User: Which surface of the target does this minibinder cover? The target is a flowering-plant protein containing a phenylalanyl-tRNA synthetase beta chain core domain.

Target: MHMFTHRYFTGRTMFLGQVARAGYMEVLTFVLTSHEENFDMLNRTDDGNKAVIIANPRTSEFEVVRSSLMSCLLKTLKHNIDHPRPIKIFEVGDVVSLDTSRDVGASNNRRLAALYCNSNSGFEEIMGLVDRIVKIVTHSPRIKFGQTYYVPSSEPEFFTKRQCKIVTSDGKQVGYLGIVHAEVLRKFGIPDPCTFVEIDIEALL

Starting binder: DNDVEVELYRNASGRAVLEISRPLDTPEDRRLANRALRVLYAGPDDASGEVISARATPAGDVEFSARRR

Predicted complex (target, then binder):
Amino acid sequence: MHMFTHRYFTGRTMFLGQVARAGYMEVLTFVLTSHEENFDMLNRTDDGNKAVIIANPRTSEFEVVRSSLMSCLLKTLKHNIDHPRPIKIFEVGDVVSLDTSRDVGASNNRRLAALYCNSNSGFEEIMGLVDRIVKIVTHSPRIKFGQTYYVPSSEPEFFTKRQCKIVTSDGKQVGYLGIVHAEVLRKFGIPDPCTFVEIDIEALL
Amino acid sequence: DNDVEVELYRNASGRAVLEISRPLDTPEDRRLANRALRVLYAGPDDASGEVISARATPAGDVEFSARRR
């Protein structure tokens, strides 16, 4: 009880209050998803070696363990698309990837993800949230950020030049954010612009 | 018995796979599965084993285990 519950609870509590005060609503989504939602619908490719697969699948809905919180939040947004704008949701949860260094062949990583949806994309709104998170951990001796911690990126799920990595002072990537590509929004049935961020909070704890 | 158990292991070809003890037909089944999976993935980093498992009960208990084959 103590080892599992305490570690998860402590990290969750530290960030929940800060993100909630910024007006984001916490969601808790299912950790299983379809292969399509985990890859193609996010414009991501699967070479067959990135996700943990369900050995005894029951439906196409539950084919893989999620590799990112992005599809989970986009689905939640779709289900709540009639809510007043802005729609602001977040989740703290685990994602899983294949890891040959582990006996079981996979490893988990705890993420914080947030999604902002409005008539404008809210890129600066999400950067402001990241700036707040960085400030929280600056009071911890475990991790250091420089004066600039955004580095350009070119991931396919975001618009070109409207995305970045979040990096520590020693160059370690701890997260990423961007304006969600129109093709991804179309695949999830979302009619409004969105900005998404995902941060490795285990790296910050 | 309404418990949900999940197991993570390498299959015969060496690929990491997840096995789930019940169909996830109801929202309660899915809630229990999600609880078990969250404990499975948050489990101790130093656990030694070829199979790791978690079981969630409707009463709210969750058990983690690790074993060799």

Model: It covers mostly loops and strands. The binder's second strand pairs with the backbone of target I53 and A55, its helix lies across target F30, V31 and V96, and its first strand meets the target loop from T100 to G105. All structures and binding outcomes here are computed predictions, not measurements.

User: Does the binder mutation A16Y make the predicted association less stable?

Model: Yes, much less stable. A16, on the second strand, rests against target G105, and with tyrosine the binder has no reliable placement. The ring probably cannot fit where a methyl group does.

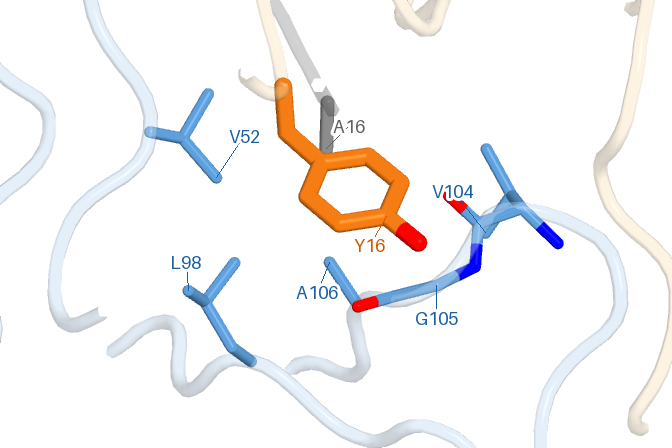
A16Y near target L98, V104 and G105, with the old side chain gray, the new one orange and target residues blue. These views use one predicted model apiece and draw its polar contacts as dashes; the text follows the consensus of the predictions, so the two can differ.

User: Will the target be bound less tightly after R10F with A33S?

Model: Yes, far less tightly in the prediction, which settles on no convincing arrangement. Binder R10, on the first strand, hydrogen-bonds to the backbone of target T100, R102 and D103, which a phenyl ring cannot do. Serine also makes the helix's contact with target F30 more polar. Either mutation could be responsible.

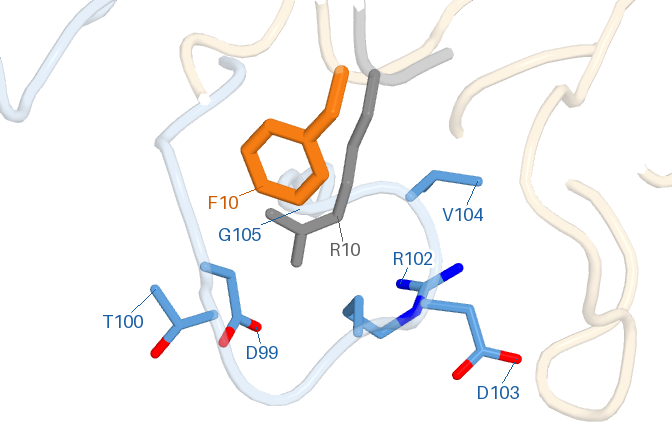
R10F beside target T100, R102 and D103.

User: Is the Y41L variant predicted to be better, worse or a tie?

Model: Much better, and it becomes the parent sequence. The helix tyrosine lies against target V96 and N108. Leucine keeps V96, adds V31 and D94, and hydrogen-bonds to N108 through its backbone. A smaller, branched side chain seems to seat better between the valines.

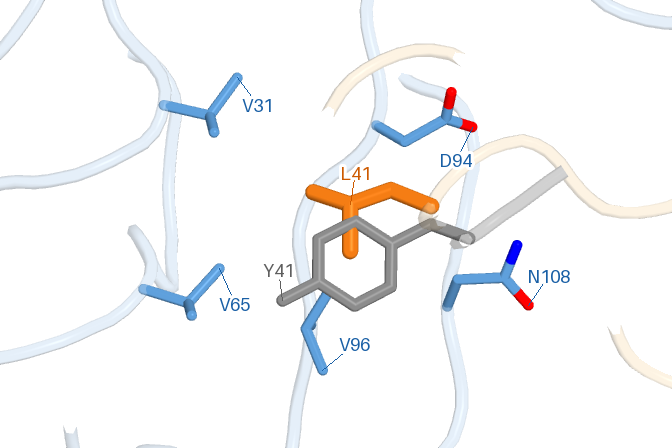
Y41L among target V31, D94, V96 and N108.

User: Does R10E with L41G help, hurt or leave things unchanged?

Model: It hurts predicted binding badly. Glutamate loses arginine's hydrogen bonds to the target loop and only grazes D103, while glycine gives up the packing on target V31, D94 and V96. With both patches disrupted, the blame cannot be divided.

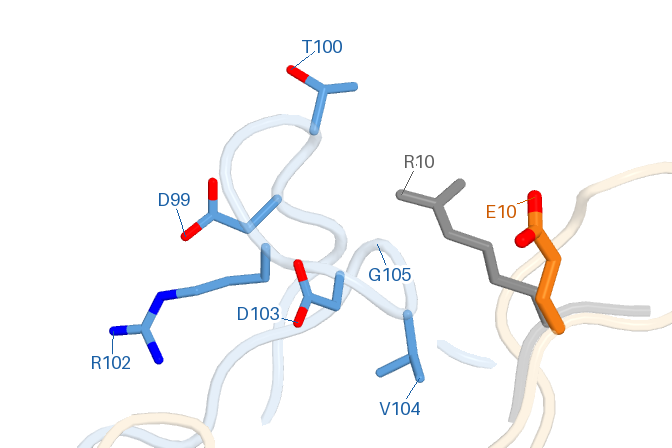
R10E beside target T100, R102 and D103.

User: How would you classify the predicted effect of A16W with L24F on affinity?

Model: Strongly affinity-reducing. Tryptophan reaches target L98 and V104, and phenylalanine, in a binder loop, adds target F30 and L32 to the existing F62 contact. But the binder shifts, and R10 loses its hydrogen bonds to the loop. Crowding at position 16 would fit the A16Y result, though L24F may contribute.

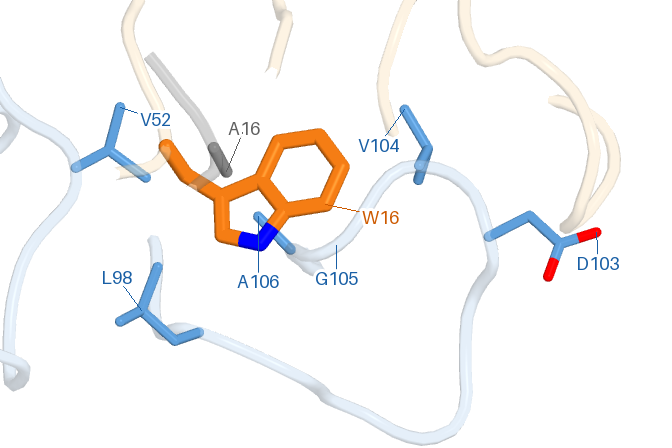
A16W near target L98, V104 and G105.

User: Would R10E with E50W be a step backward?

Model: Yes, predicted binding worsens sharply. E10 touches target V104 but makes none of arginine's hydrogen bonds. On the third strand, tryptophan trades E50's salt bridge with target R102 for a glancing contact with V104. Both mutations remove polar links to the same loop.

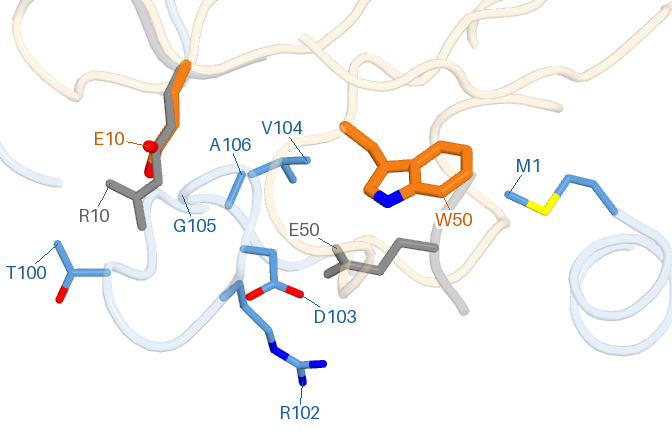
R10E and E50W around target R102, D103 and V104.

User: Does I52V with R69I destabilize the modelled complex?

Model: No, stability is about the same, and the parent sequence stays. Either side chain at binder position 52 only brushes target V104. Isoleucine at the binder's tail loses contact with target R102, but also removes a positive charge from beside it, so these effects may cancel.

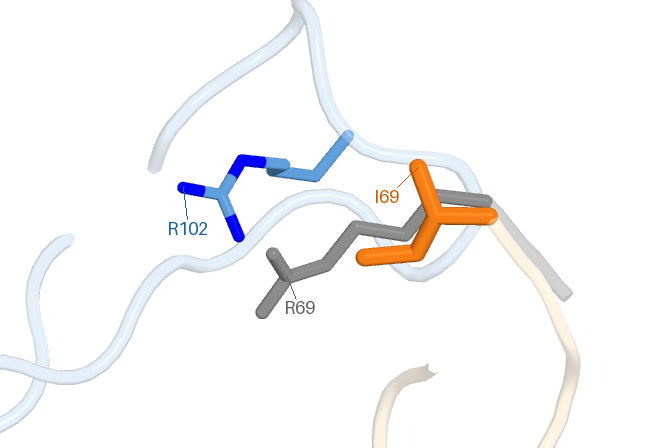
R69I near target R102.

User: Is the target expected to be held less tightly after A33E?

Model: Yes, less tightly. The helix alanine sits against target F30, whereas glutamate loses that contact and just skims L32. Binder R30 also loses its salt bridge to target E61. A long, charged side chain seems ill suited to this hydrophobic patch.

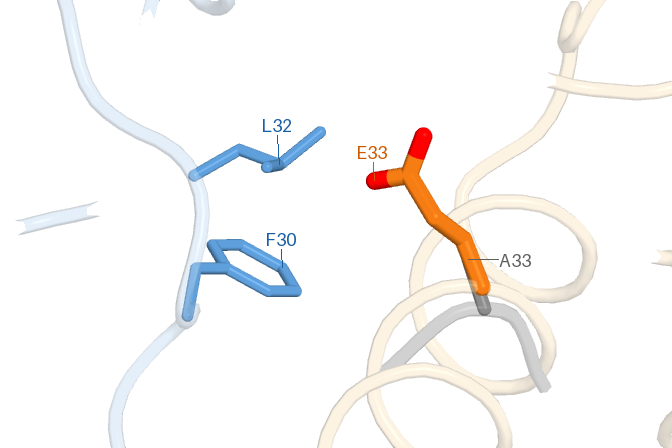
A33E beside target F30 and L32.

User: Better, worse or a tie for A42Y?

Model: Predicted to be far worse. Binder A42, in the helix, touches target Y8 and makes a backbone hydrogen bond to R7. Tyrosine adds target D94 and R110, but the R7 bond goes, as do binder D45's links to target H6 and R7. The ring may nudge the helix out of place.

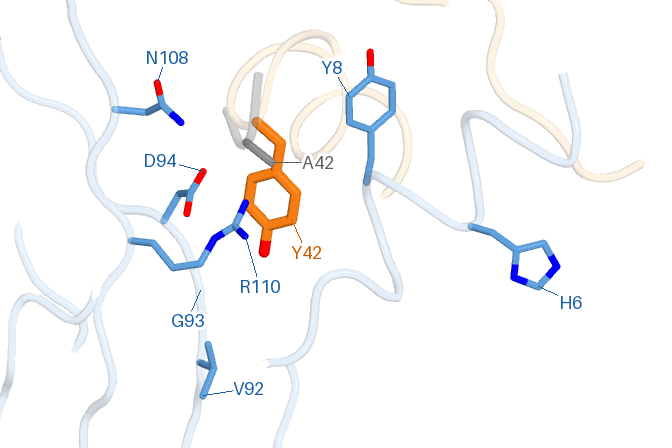
A42Y among target Y8, D94 and R110.

User: How do you rate N34D?

Model: Neutral in the prediction, and it is not kept. This helix asparagine hydrogen-bonds to the backbone of target T29 and V31. Aspartate loses those bonds but still leans on F30, which suggests the bonds add little.

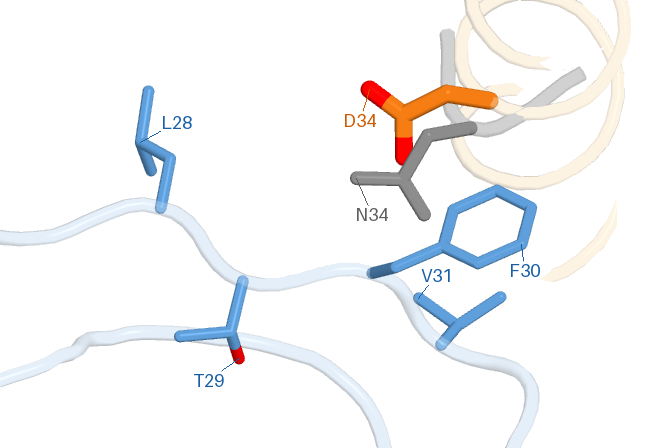
N34D beside target T29, F30 and V31.

User: Is R10D expected to enhance affinity, reduce it or leave it alone?

Model: To reduce it greatly. Aspartate makes only faint contact with target D103, V104 and G105. It is short, cannot donate hydrogen bonds to backbone carbonyls, and brings negative charge near D103. As a lone mutation, it shows that replacing R10 can be enough for a large loss.

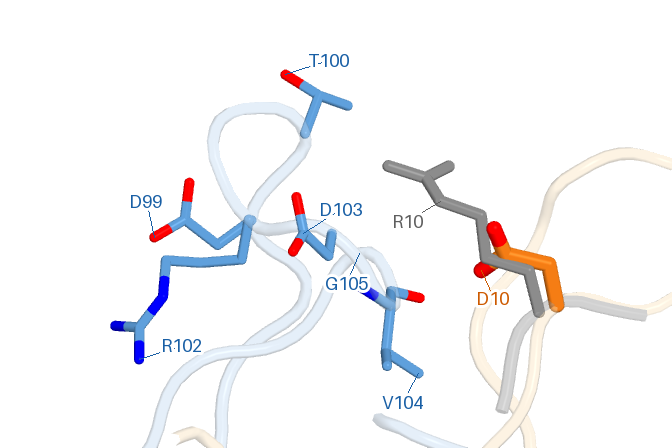
R10D beside target D103, V104 and G105.

User: Would N34Q with D45N set the binder back?

Model: No, it is a predicted step forward, and both mutations enter the parent sequence. Q34 keeps asparagine's contacts with target T29, F30 and V31. Binder position 45 leaves target H6 and R7 to lie against R102, S107 and N108, hydrogen-bonding to the N108 backbone. That relocation may explain the gain, but neither mutation is tested alone.

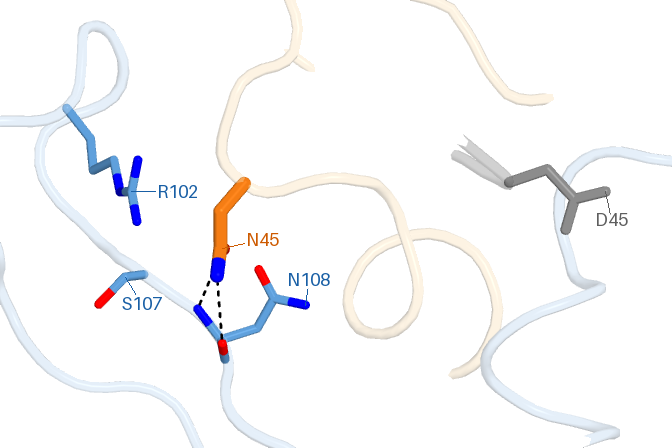
D45N near target R102, S107 and N108, with the old binder laid onto the new pose.

User: Does Q34E make the computed association less stable?

Model: No, it is about as stable, and Q34 stays. As with N34D, the acid loses the hydrogen bonds to target T29 and V31 while keeping F30. Binder R38 picks up a bond to the T29 backbone, which may compensate.

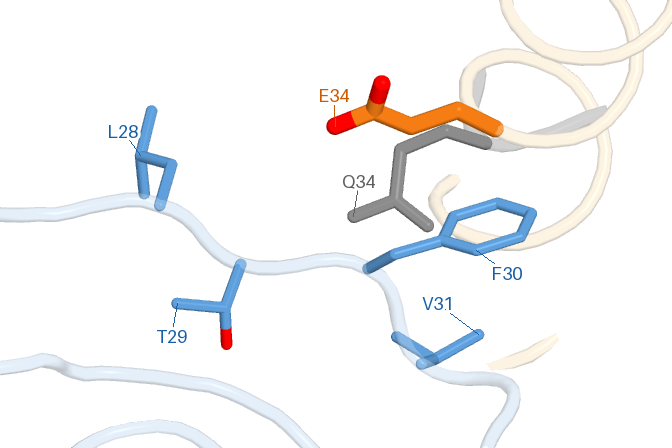
Q34E beside target T29, F30 and V31.

User: Will I20L with L41G loosen the hold on the target?

Model: Yes, the predicted hold is much looser, and the binder shifts. On the second strand, leucine turns I20's packing against target I54 into a light touch. Glycine again strips the contacts with target V31, D94 and V96, and may destabilize the helix. Both L41G variants fare badly, though each carries another mutation.

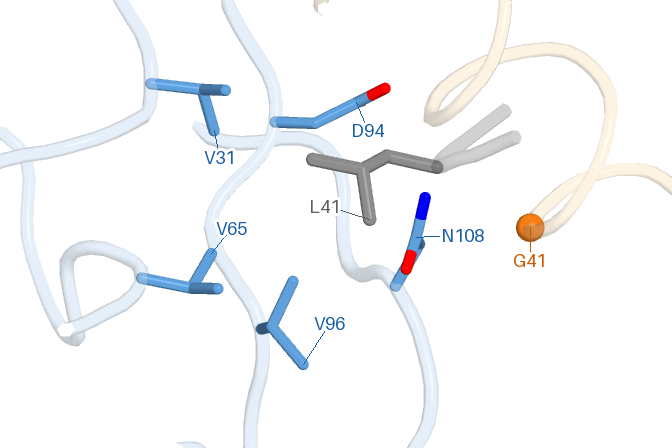
L41G among target V31, D94 and V96.

User: Which tag fits E50D: better, worse or tie?

Model: Better, as predicted, so it joins the parent sequence. In the current pose, E50 hardly reaches target D103 and V104, while the shorter aspartate settles against D103. Two neighboring acids are not obviously favorable, so the contacts leave this gain unexplained.

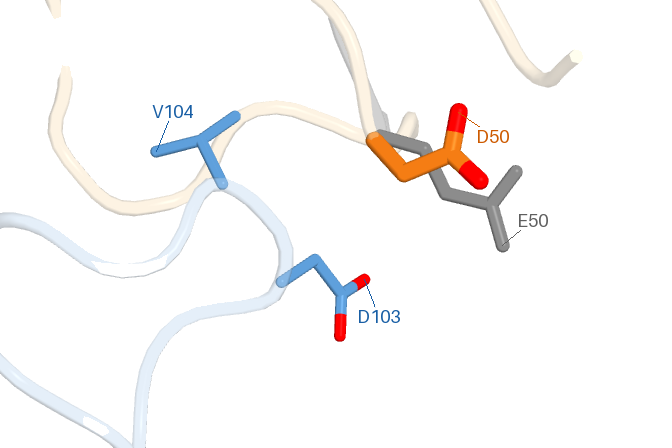
E50D near target D103 and V104.

User: Does P23E help or hurt?

Model: It is predicted to be neutral, and proline stays. This binder loop residue lies against target R58, and glutamate keeps that contact while adding a salt bridge. The cost of shedding water, or of losing proline's rigidity, may offset the attraction.

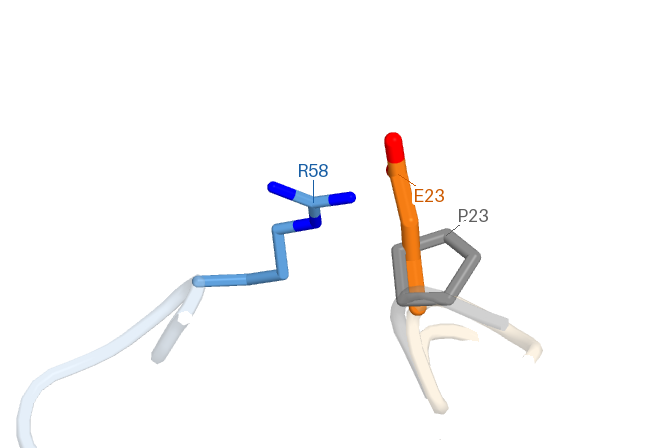
P23E beside target R58.

User: How would you classify A16S for predicted affinity?

Model: Neutral, so alanine is retained. Serine still rests on target G105 and adds hydrogen bonds to the V104 and G105 backbone, without a net gain. Set beside the tyrosine and tryptophan variants, this suggests that size matters more than polarity here.

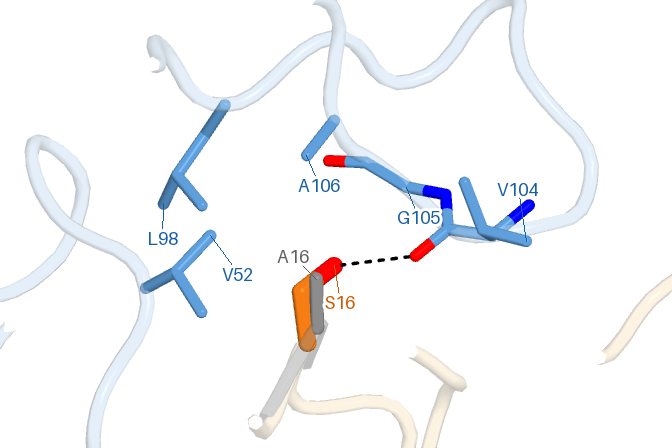
A16S beside target V104 and G105.

User: Would P44L be a step backward?

Model: No, a predicted step forward, and it is carried into the parent sequence. The helix proline has no consistent target contact. Leucine nestles against target A106, S107 and N108, and its backbone hydrogen-bonds to R102. The added packing and a less constrained backbone probably outweigh L41's lost contact with target V31.

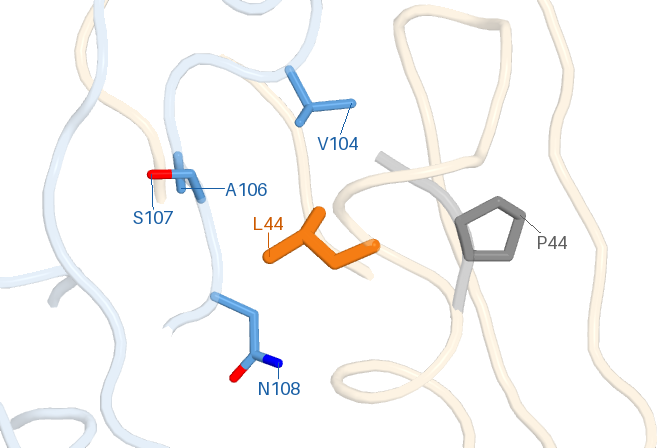
P44L near target A106, S107 and N108, with the old binder laid onto the new pose.

User: Which design is best overall, and what does this target want from a binder?

Model: The best carries N34Q, Y41L, P44L, D45N and E50D. It is predicted to bind far better than the start, with a confidently modelled interface.

Final binder: DNDVEVELYRNASGRAVLEISRPLDTPEDRRLAQRALRVLLAGLNDASGDVISARATPAGDVEFSARRR

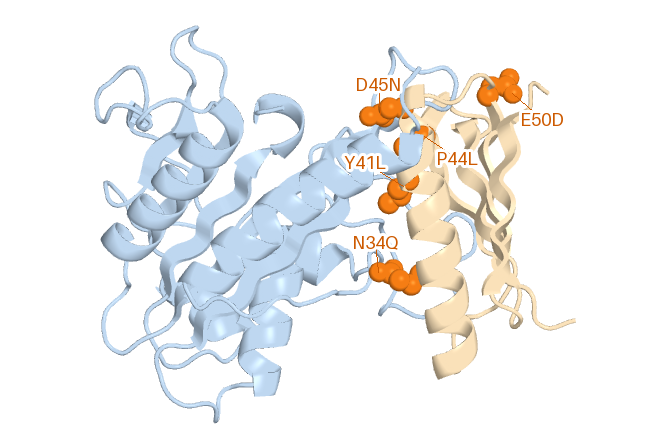
The final complex, with the target pale blue, the binder pale orange and side chains that differ from the start as orange spheres.

The predictions favor arginine at binder position 10, bonding to the backbone of target T100, R102 and D103, and leucine at 41, against target D94 and V96. Binder L18 pairs with target I53 and A55 from the start through to the final design, though it is never varied. Around target N108, the predictions favor leucine at 44 and asparagine at 45, the latter tested only alongside N34Q. Aspartate is preferred to glutamate at 50, for unclear reasons.

Small side chains suit the close contacts: alanine or serine at 16 against target G105, alanine at 33 against F30, and alanine at 42. Position 34 tolerates amides and acids, and 23 accepts glutamate. The predictions argue against replacing R10, placing aromatic rings at 16 or 42, putting glutamate at 33 and, less certainly, using glycine at 41.